# Design review: a nanobody against a bacterial DUF2442 domain-containing protein

A tryptophan on a helical turn marks this site on the target, a bacterial DUF2442 domain-containing protein. The site also takes in a beta strand, a helix bearing adjacent phenylalanines and a largely hydrophobic N-terminal tail.

Target sequence: MSILIQNEPLAYDIKFNDDELMVFLKDGRTLNVPLVWYPSLENATKEELENYELLGDGEGIHWIDLDEDLSIKGFFQGIPMSEGEVA

Starting nanobody: DVQLVESGGGLVQPGGSLRLSCAASGRTSDDGVMGWFRQAPGKEREFIGAITVRFGITYYALSEYGRFTISRDNSKNTLYLQMNSLRPEDTAVYYCAAVVYNDGDYDNYDEYWGQGTLVTVSS

The predicted pose of the binder on its target:
């Protein structure tokens, strides 16, 4: 397994601003996710973005008002984020 | 195959700045991850940070220093490491690495490494 995509990174917190989602990982790393590539998050209100929960042991993020689930592993691998879209 | 060529290393004074470049050539993809590592004399190689190719997601192992920034120029397929406020402890060989996925199969990838560029921080 490549060091670049290894170590099953788990999130413990997230923060955001107008341009980025910041995902804080238990191994000490921080992911900086540009919102421009994720329309459901980019178009969300601040209140909608704040209404989230971490899934599993931090393997994913669920936004309750957006009904959106994103995988931390997917962020690291550079894979498209929207999986299992809910109508 | 992919070739990674680092450049921009050299001698710099404490407190100075340096930008490293890593040019990727050969088979390239819109999907993948590129990153920086370094290895100081007598120490193990350490991860600095990475950026995903398609969506530009960045992450850093050394965020507590706040002095290093990773970016990428998609049009040139070039990875950068901007290093500010350099200290003698930053003296190391800096390596570029990349993960490239095969045929859209995210479980099937190759990993490539550059030869490294030496950064020396000294008075």
């Amino acid at each position: 397994m490549s060091i670049l995509i290894q170590n099953e990174p788990l999130a413990y917190d997230i923060k955001f601003n107008d341009d980025e989602l910041m995902v804080f990982l238990k191994d000490g790393r921080t992911l900086n996710v540009p919102l421009v590539w994720y329309p459901s998050l980019e178009n969300a209100t601040k209140e909608e973005l704040e209404n989230y929960e971490l899934l599993g042991d931090g393997e994913g993020i669920h936004w309750i008002d957006l009904d959106e689930d994103l995988s931390i592993k997917g962020f690291f691998q550079g894979i498209p984020m929207s999986e299992g879209e809910v109508a | 195959d992919v070739q990674l060529v680092e450049s921009g290393g050299g001698l710099v004074q404490p407190g100075g700045s340096l930008r490293l470049s890593c040019a990727a050539s050969g088979r390239t993809s819109d999907d993948g991850v590129m990153g920086w590592f370094r290895q100081a004399p007598g120490k193990e190689r350490e991860f600095i940070g990475a950026i995903t190719v398609r969506f530009g997601i960045t992450y850093y192992a050394l965020s507590e220093y706040g002095r290093f920034t990773i970016s990428r120029d998609n049009s040139k397929n070039t990875l950068y490491l901007q290093m500010n406020s350099l200290r003698p402890e930053d003296t190391a060989v800096y390596y570029c690495a990349a993960v490239v996925y095969n045929d859209g199969d995210y479980d099937n990838y190759d990993e490539y490494w550059g030869q490294g560029t030496l950064v020396t921080v000294s008075s």

All structures and binding changes here are computed predictions, not laboratory measurements. Residues are numbered sequentially along each chain, not by an antibody scheme.

1. The thing to know about Tyr59 to Leu, in CDR2, is that it strengthens the predicted interaction. The tyrosine hydrogen-bonds to the backbone of target Leu4 and rests on target Leu31 and Phe76. Leucine gives up the bond, keeps the packing and adds target Arg29. Some other tail contacts go, but binder Tyr60 gains a backbone hydrogen bond with target Thr30, suggesting that the smaller side chain lets the strands pair more closely. The edit is carried forward.

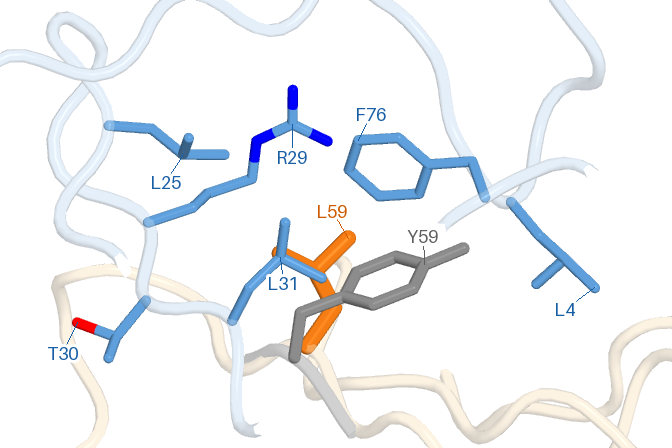
Tyr59 to Leu near target Leu4, Thr30, Leu31 and Phe76, with the old side chain gray, the new one orange and target residues blue. Each close-up shows one of several predicted models, with close polar atoms joined by dashes; a bond that most other predictions lack is treated as absent in the text.

2. With Gly56 to Val and Thr58 to Asn, both in CDR2, the variant's predicted engagement fades sharply. In the best design so far, Gly56 grazes target Asn32 and Pro34, while Thr58 pairs backbone to backbone with that asparagine and also hydrogen-bonds to its side chain. The variant cannot be placed reliably on the target, and the effects of its edits cannot be separated.

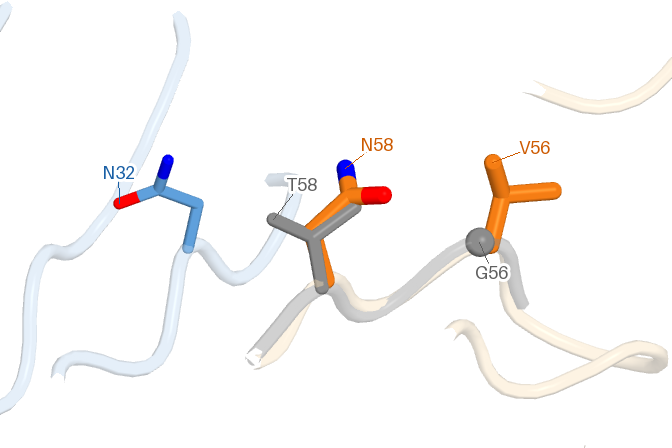
Gly56 to Val and Thr58 to Asn beside target Asn32.

3. Applied alone, Thr58 to Asn is predicted to be highly detrimental to binding. No dependable pose emerges, so this edit is enough to do harm without the valine. Asparagine can form hydrogen bonds but favors strands less than the beta-branched threonine does, which may undermine the pairing with target Asn32.

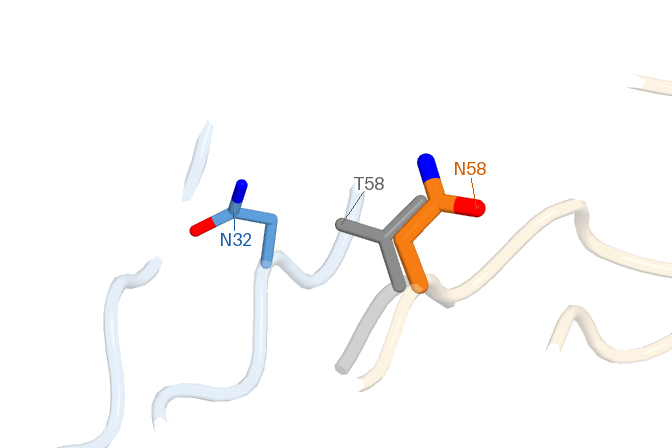
Thr58 to Asn beside target Asn32.

4. As a result of Thr58 to Leu, computed affinity decreases steeply. The bound arrangement is again uncertain. Leucine has neither threonine's hydroxyl nor its beta branch, and since polar asparagine also fares badly, the position opposite target Asn32 may need that shape and polarity together.

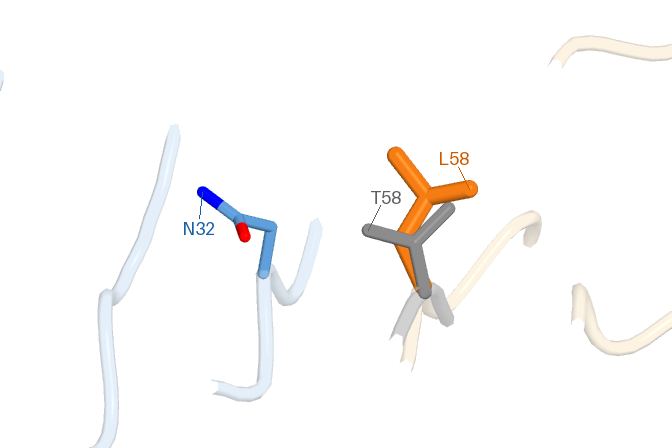
Thr58 to Leu beside target Asn32.

5. Ile57 to Trp in CDR2, with Val99 to Tyr in CDR3, leaves the nanobody a weaker predicted binder. Before the edits, Ile57 lies against target Val33 and Phe75, and Val99 against target Ser2 and Leu4. Large rings may crowd these spots, but without a trustworthy pose neither can be singled out.

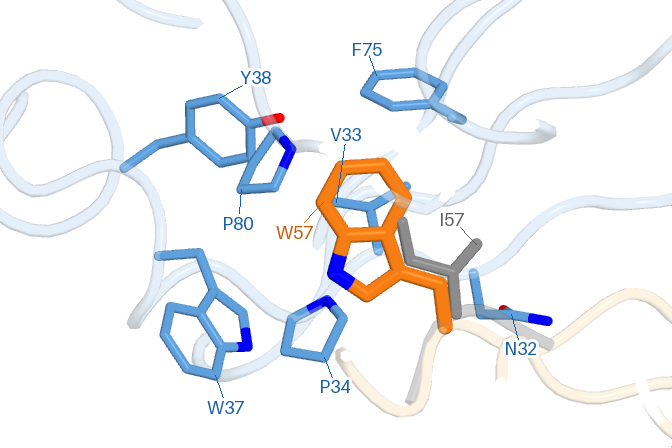
Ile57 to Trp among target Val33, Trp37, Tyr38 and Phe75.

6. The thing to know about Thr58 to Tyr with Tyr106 to Gln is that the pair weakens the modelled interaction. It replaces both the threonine bonded to target Asn32 and a CDR3 ring lying on target Gln77 and Ile79. Where the new side chains sit is unresolved. The loss fits the other edits at binder position 58, though the glutamine may contribute.

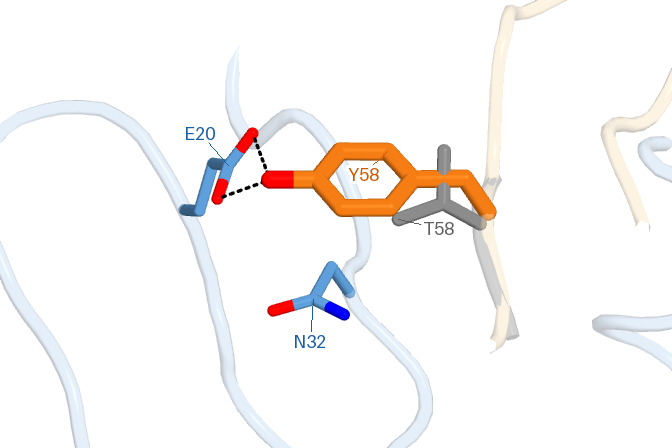
Thr58 to Tyr near target Glu20 and Asn32.

7. With Gly35 to Gln in CDR1 and Gly56 to Glu in CDR2, the variant's engagement is expected to fade. Gly35 only brushes target Leu4, whereas the glutamine hydrogen-bonds to target Ser2. The glutamate hardly reaches target Pro34, and binder Tyr106 leaves target Ile79. The new bond may not repay the cost of fitting side chains where there were none.

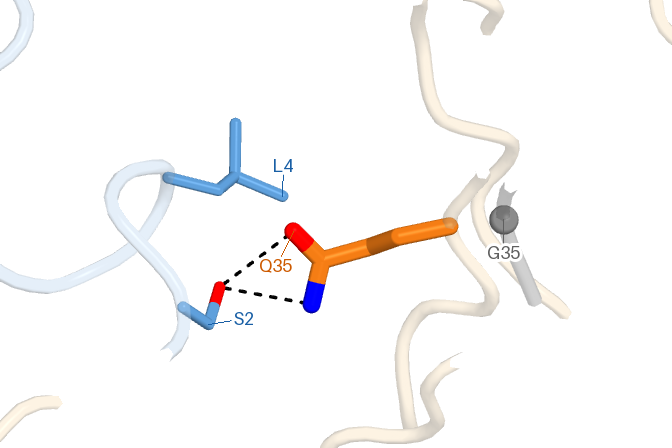
Gly35 to Gln near target Ser2 and Leu4.

8. Applied together in CDR2, Thr52 to Ile and Phe55 to Leu are predicted to be highly beneficial for binding. Thr52 merely skims target Phe75 and Phe76, while isoleucine packs against the latter. Leu55 keeps the phenylalanine's backbone hydrogen bond to target Trp37 and its contacts with target Trp37, Gly78 and Pro80, and takes over target Ile79 from binder Tyr106. Binder Phe37, Tyr101 and Glu111 gain tail contacts. A better hydrophobic fit is a plausible cause, though neither edit is isolated. Both are carried forward.

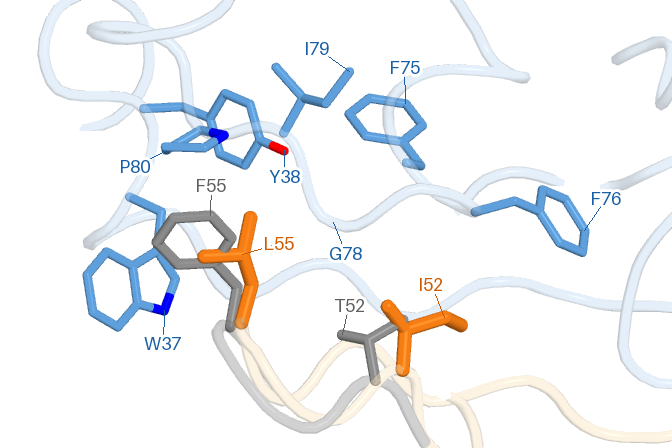
Thr52 to Ile and Phe55 to Leu with target Trp37, Phe76, Ile79 and Pro80.

9. As a result of Tyr101 to Ile and Tyr106 to Met, both in CDR3, predicted affinity decreases. Tyr101 touches target Ile5, but isoleucine finds no lasting partner. Methionine still rests on target Gln77, yet loses the hydrogen bond that Tyr106 makes to its backbone. Either loss could account for the decline.

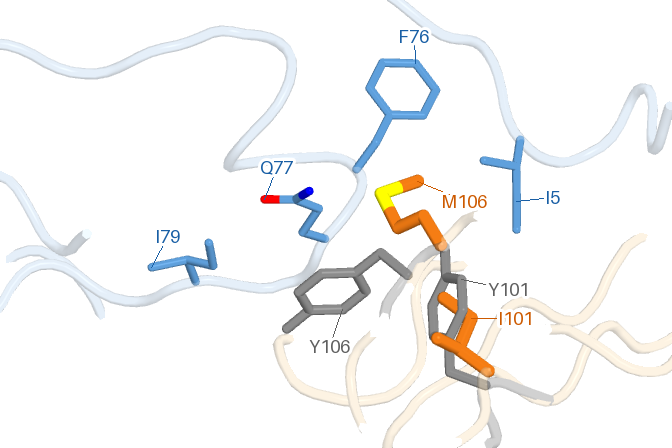
Tyr101 to Ile and Tyr106 to Met near target Ile5, Phe76 and Gln77.

10. Ser29 to Phe in CDR1, with Leu59 to Tyr, leaves the nanobody a much weaker binder in the prediction. Binder position 29 has no stable target contact either way. The restored tyrosine regains its bond to the backbone of target Leu4, while binder Tyr60 unpairs from target Thr30 and binder Tyr101 leaves target Ile5. The contacts point toward the tyrosine, although this variant does not isolate it.

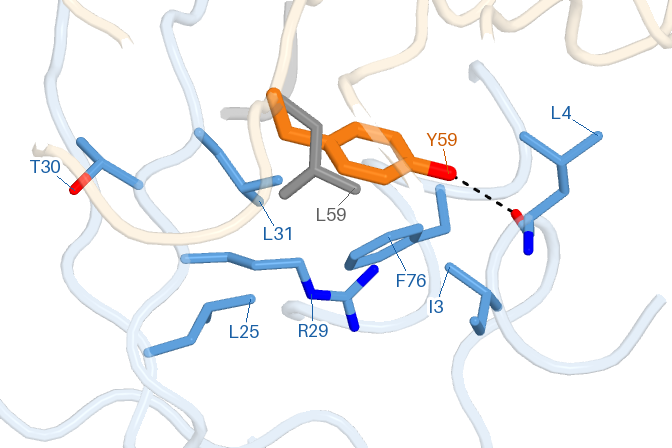
Leu59 to Tyr among target Leu4, Arg29, Thr30, Leu31 and Phe76.

11. The thing to know about Leu55 to Tyr with Ile57 to Met is that these CDR2 edits greatly weaken the predicted interaction. Tyrosine stays on target Trp37 and trades target Ile79 for Met81. Methionine keeps target Val33 and Phe75 and adds target Pro34 and Tyr38. The binder touches more of the target, so the contacts do not explain the drop.

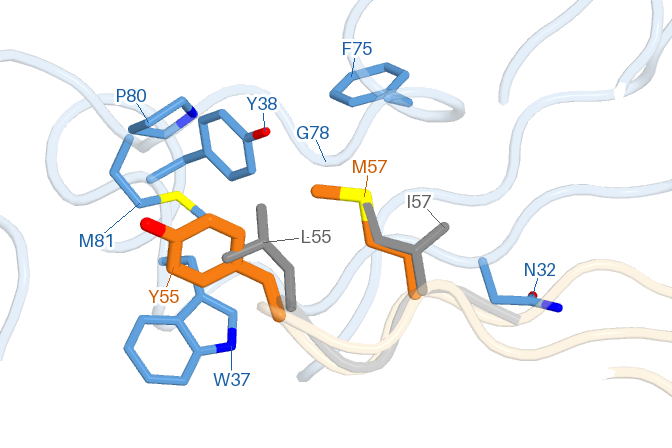
Leu55 to Tyr and Ile57 to Met with target Trp37, Tyr38, Phe75 and Met81.

12. With Tyr101 to Phe and Asn102 to Leu in CDR3, the variant's modelled engagement intensifies. Phenylalanine keeps the tyrosine's contact with target Ile5 and adds target Phe76 and Gln77, perhaps because a ring without a hydroxyl settles more easily between tail and helix. The backbone of binder Gly104 also gains a hydrogen bond to target Gln77. Binder position 102 has no consistent contact before or after, though an indirect effect is possible. Both edits are carried forward.

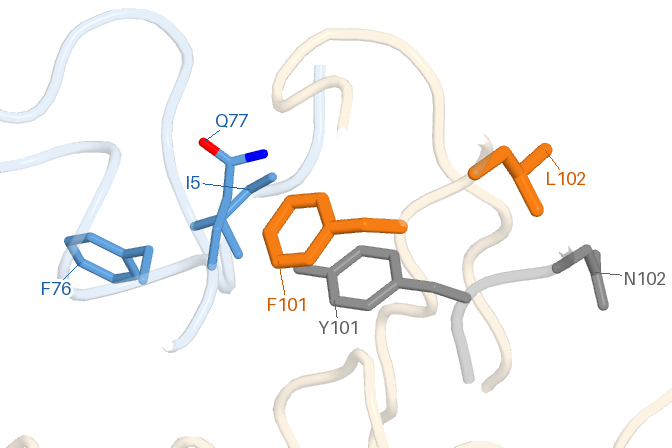
Tyr101 to Phe and Asn102 to Leu with target Ile5, Phe76 and Gln77.

13. Applied to the best design so far, Val33 to Ile in CDR1 and Ile57 to Val in CDR2 are predicted to be very detrimental to binding. Binder residue 33 shifts from target Leu4 and Ile5 to target Phe76. The shorter Val57 keeps target Leu31 and Val33 but loses target Phe75. Binder Tyr106 and Tyr109 also lose hydrogen bonds to the tail's backbone, so a looser hold on either tail or helix may be responsible.

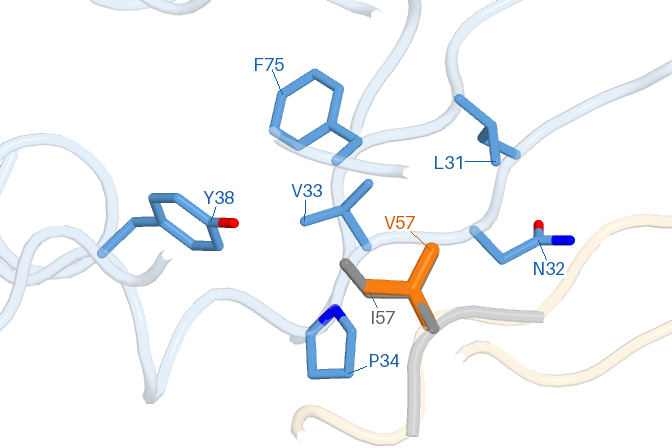
Ile57 to Val among target Leu31, Val33 and Phe75.

14. As a result of Leu59 to Tyr alone, expected affinity falls sharply. Tyrosine again bonds to the backbone of target Leu4, but lacks leucine's contact with target Thr30. Binder Tyr60 loses its pairing with that threonine, and binder Thr58 loses a hydrogen bond to target Asn32. As variants 1 and 10 also suggest, strand pairing seems to matter more than the tyrosine's bond to the tail.

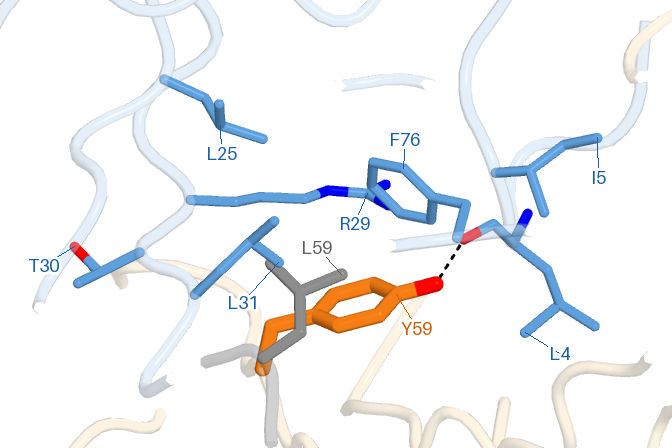
Leu59 to Tyr near target Leu4, Thr30, Leu31 and Phe76.

15. Phe101 to Ser leaves the nanobody a far weaker predicted binder. The CDR3 ring spans target Ile5, Phe76 and Gln77, whereas the small, polar serine holds no steady contact. Binder Leu55, Ile57 and Leu59 also shed some packing, which suggests that the ring helps seat the wider interface.

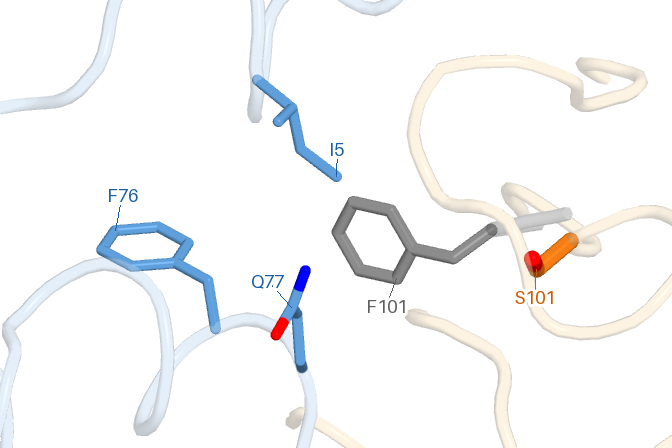
Phe101 to Ser with target Ile5, Phe76 and Gln77.

16. The thing to know about Ile57 to Leu in CDR2 with Tyr109 to Thr in CDR3 is that they severely weaken the computed interaction. Leucine moves off target Leu31 toward target Pro34 and Trp37, and binder Leu55 loses its backbone bond to that tryptophan. Tyr109 bonds to the backbone of target Ser2 and lies on target Ser2 and Ile5, while threonine only grazes the latter. Altered branching, the missing ring or both may be at fault.

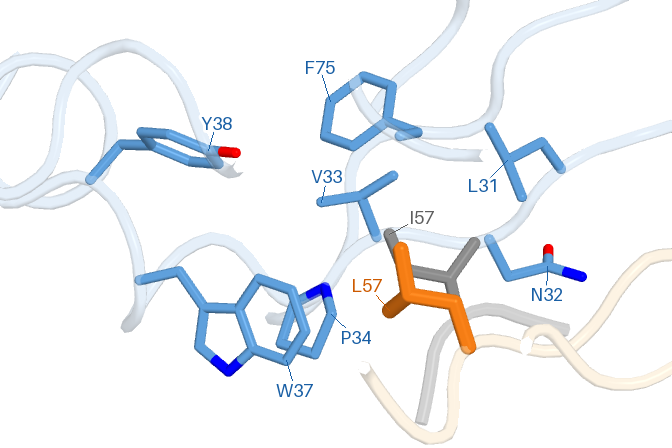
Ile57 to Leu among target Leu31, Val33, Pro34, Trp37 and Phe75.

The best design overall is variant 12, predicted to bind far better than the start. It carries Thr52 to Ile, Phe55 to Leu, Tyr59 to Leu, Tyr101 to Phe and Asn102 to Leu.

Final sequence: DVQLVESGGGLVQPGGSLRLSCAASGRTSDDGVMGWFRQAPGKEREFIGAIIVRLGITLYALSEYGRFTISRDNSKNTLYLQMNSLRPEDTAVYYCAAVVFLDGDYDNYDEYWGQGTLVTVSS

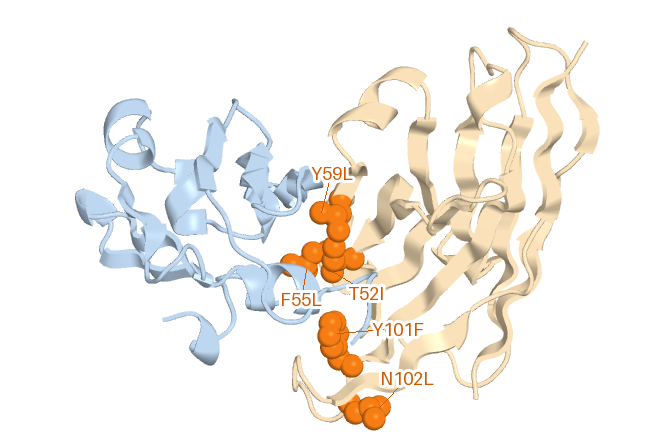
The final complex, with the target pale blue, the binder pale orange and side chains that differ from the start as orange spheres.

The predictions favor a binder that pairs with the target's strand, through binder Thr58 opposite target Asn32 and binder Tyr60 opposite target Thr30. Around that pairing they favor medium-sized aliphatic side chains: Ile52 on target Phe76, Leu55 on target Trp37, Ile57 on target Leu31, Val33 and Phe75, and Leu59 on target Leu31 and Phe76. In CDR3 they favor aromatic rings, with Phe101 and Tyr106 bridging tail and helix, and Tyr109 holding the tail alongside binder Val33 and Val99.

The clearest things to avoid in the binder are replacing Thr58, restoring tyrosine at 59 and shrinking Phe101 to a small polar residue. Every variant that alters Gly56 or Ile57 also fares worse, though always with a second edit present. Extra contacts alone do not ensure better predicted binding, particularly when they come at the expense of strand pairing.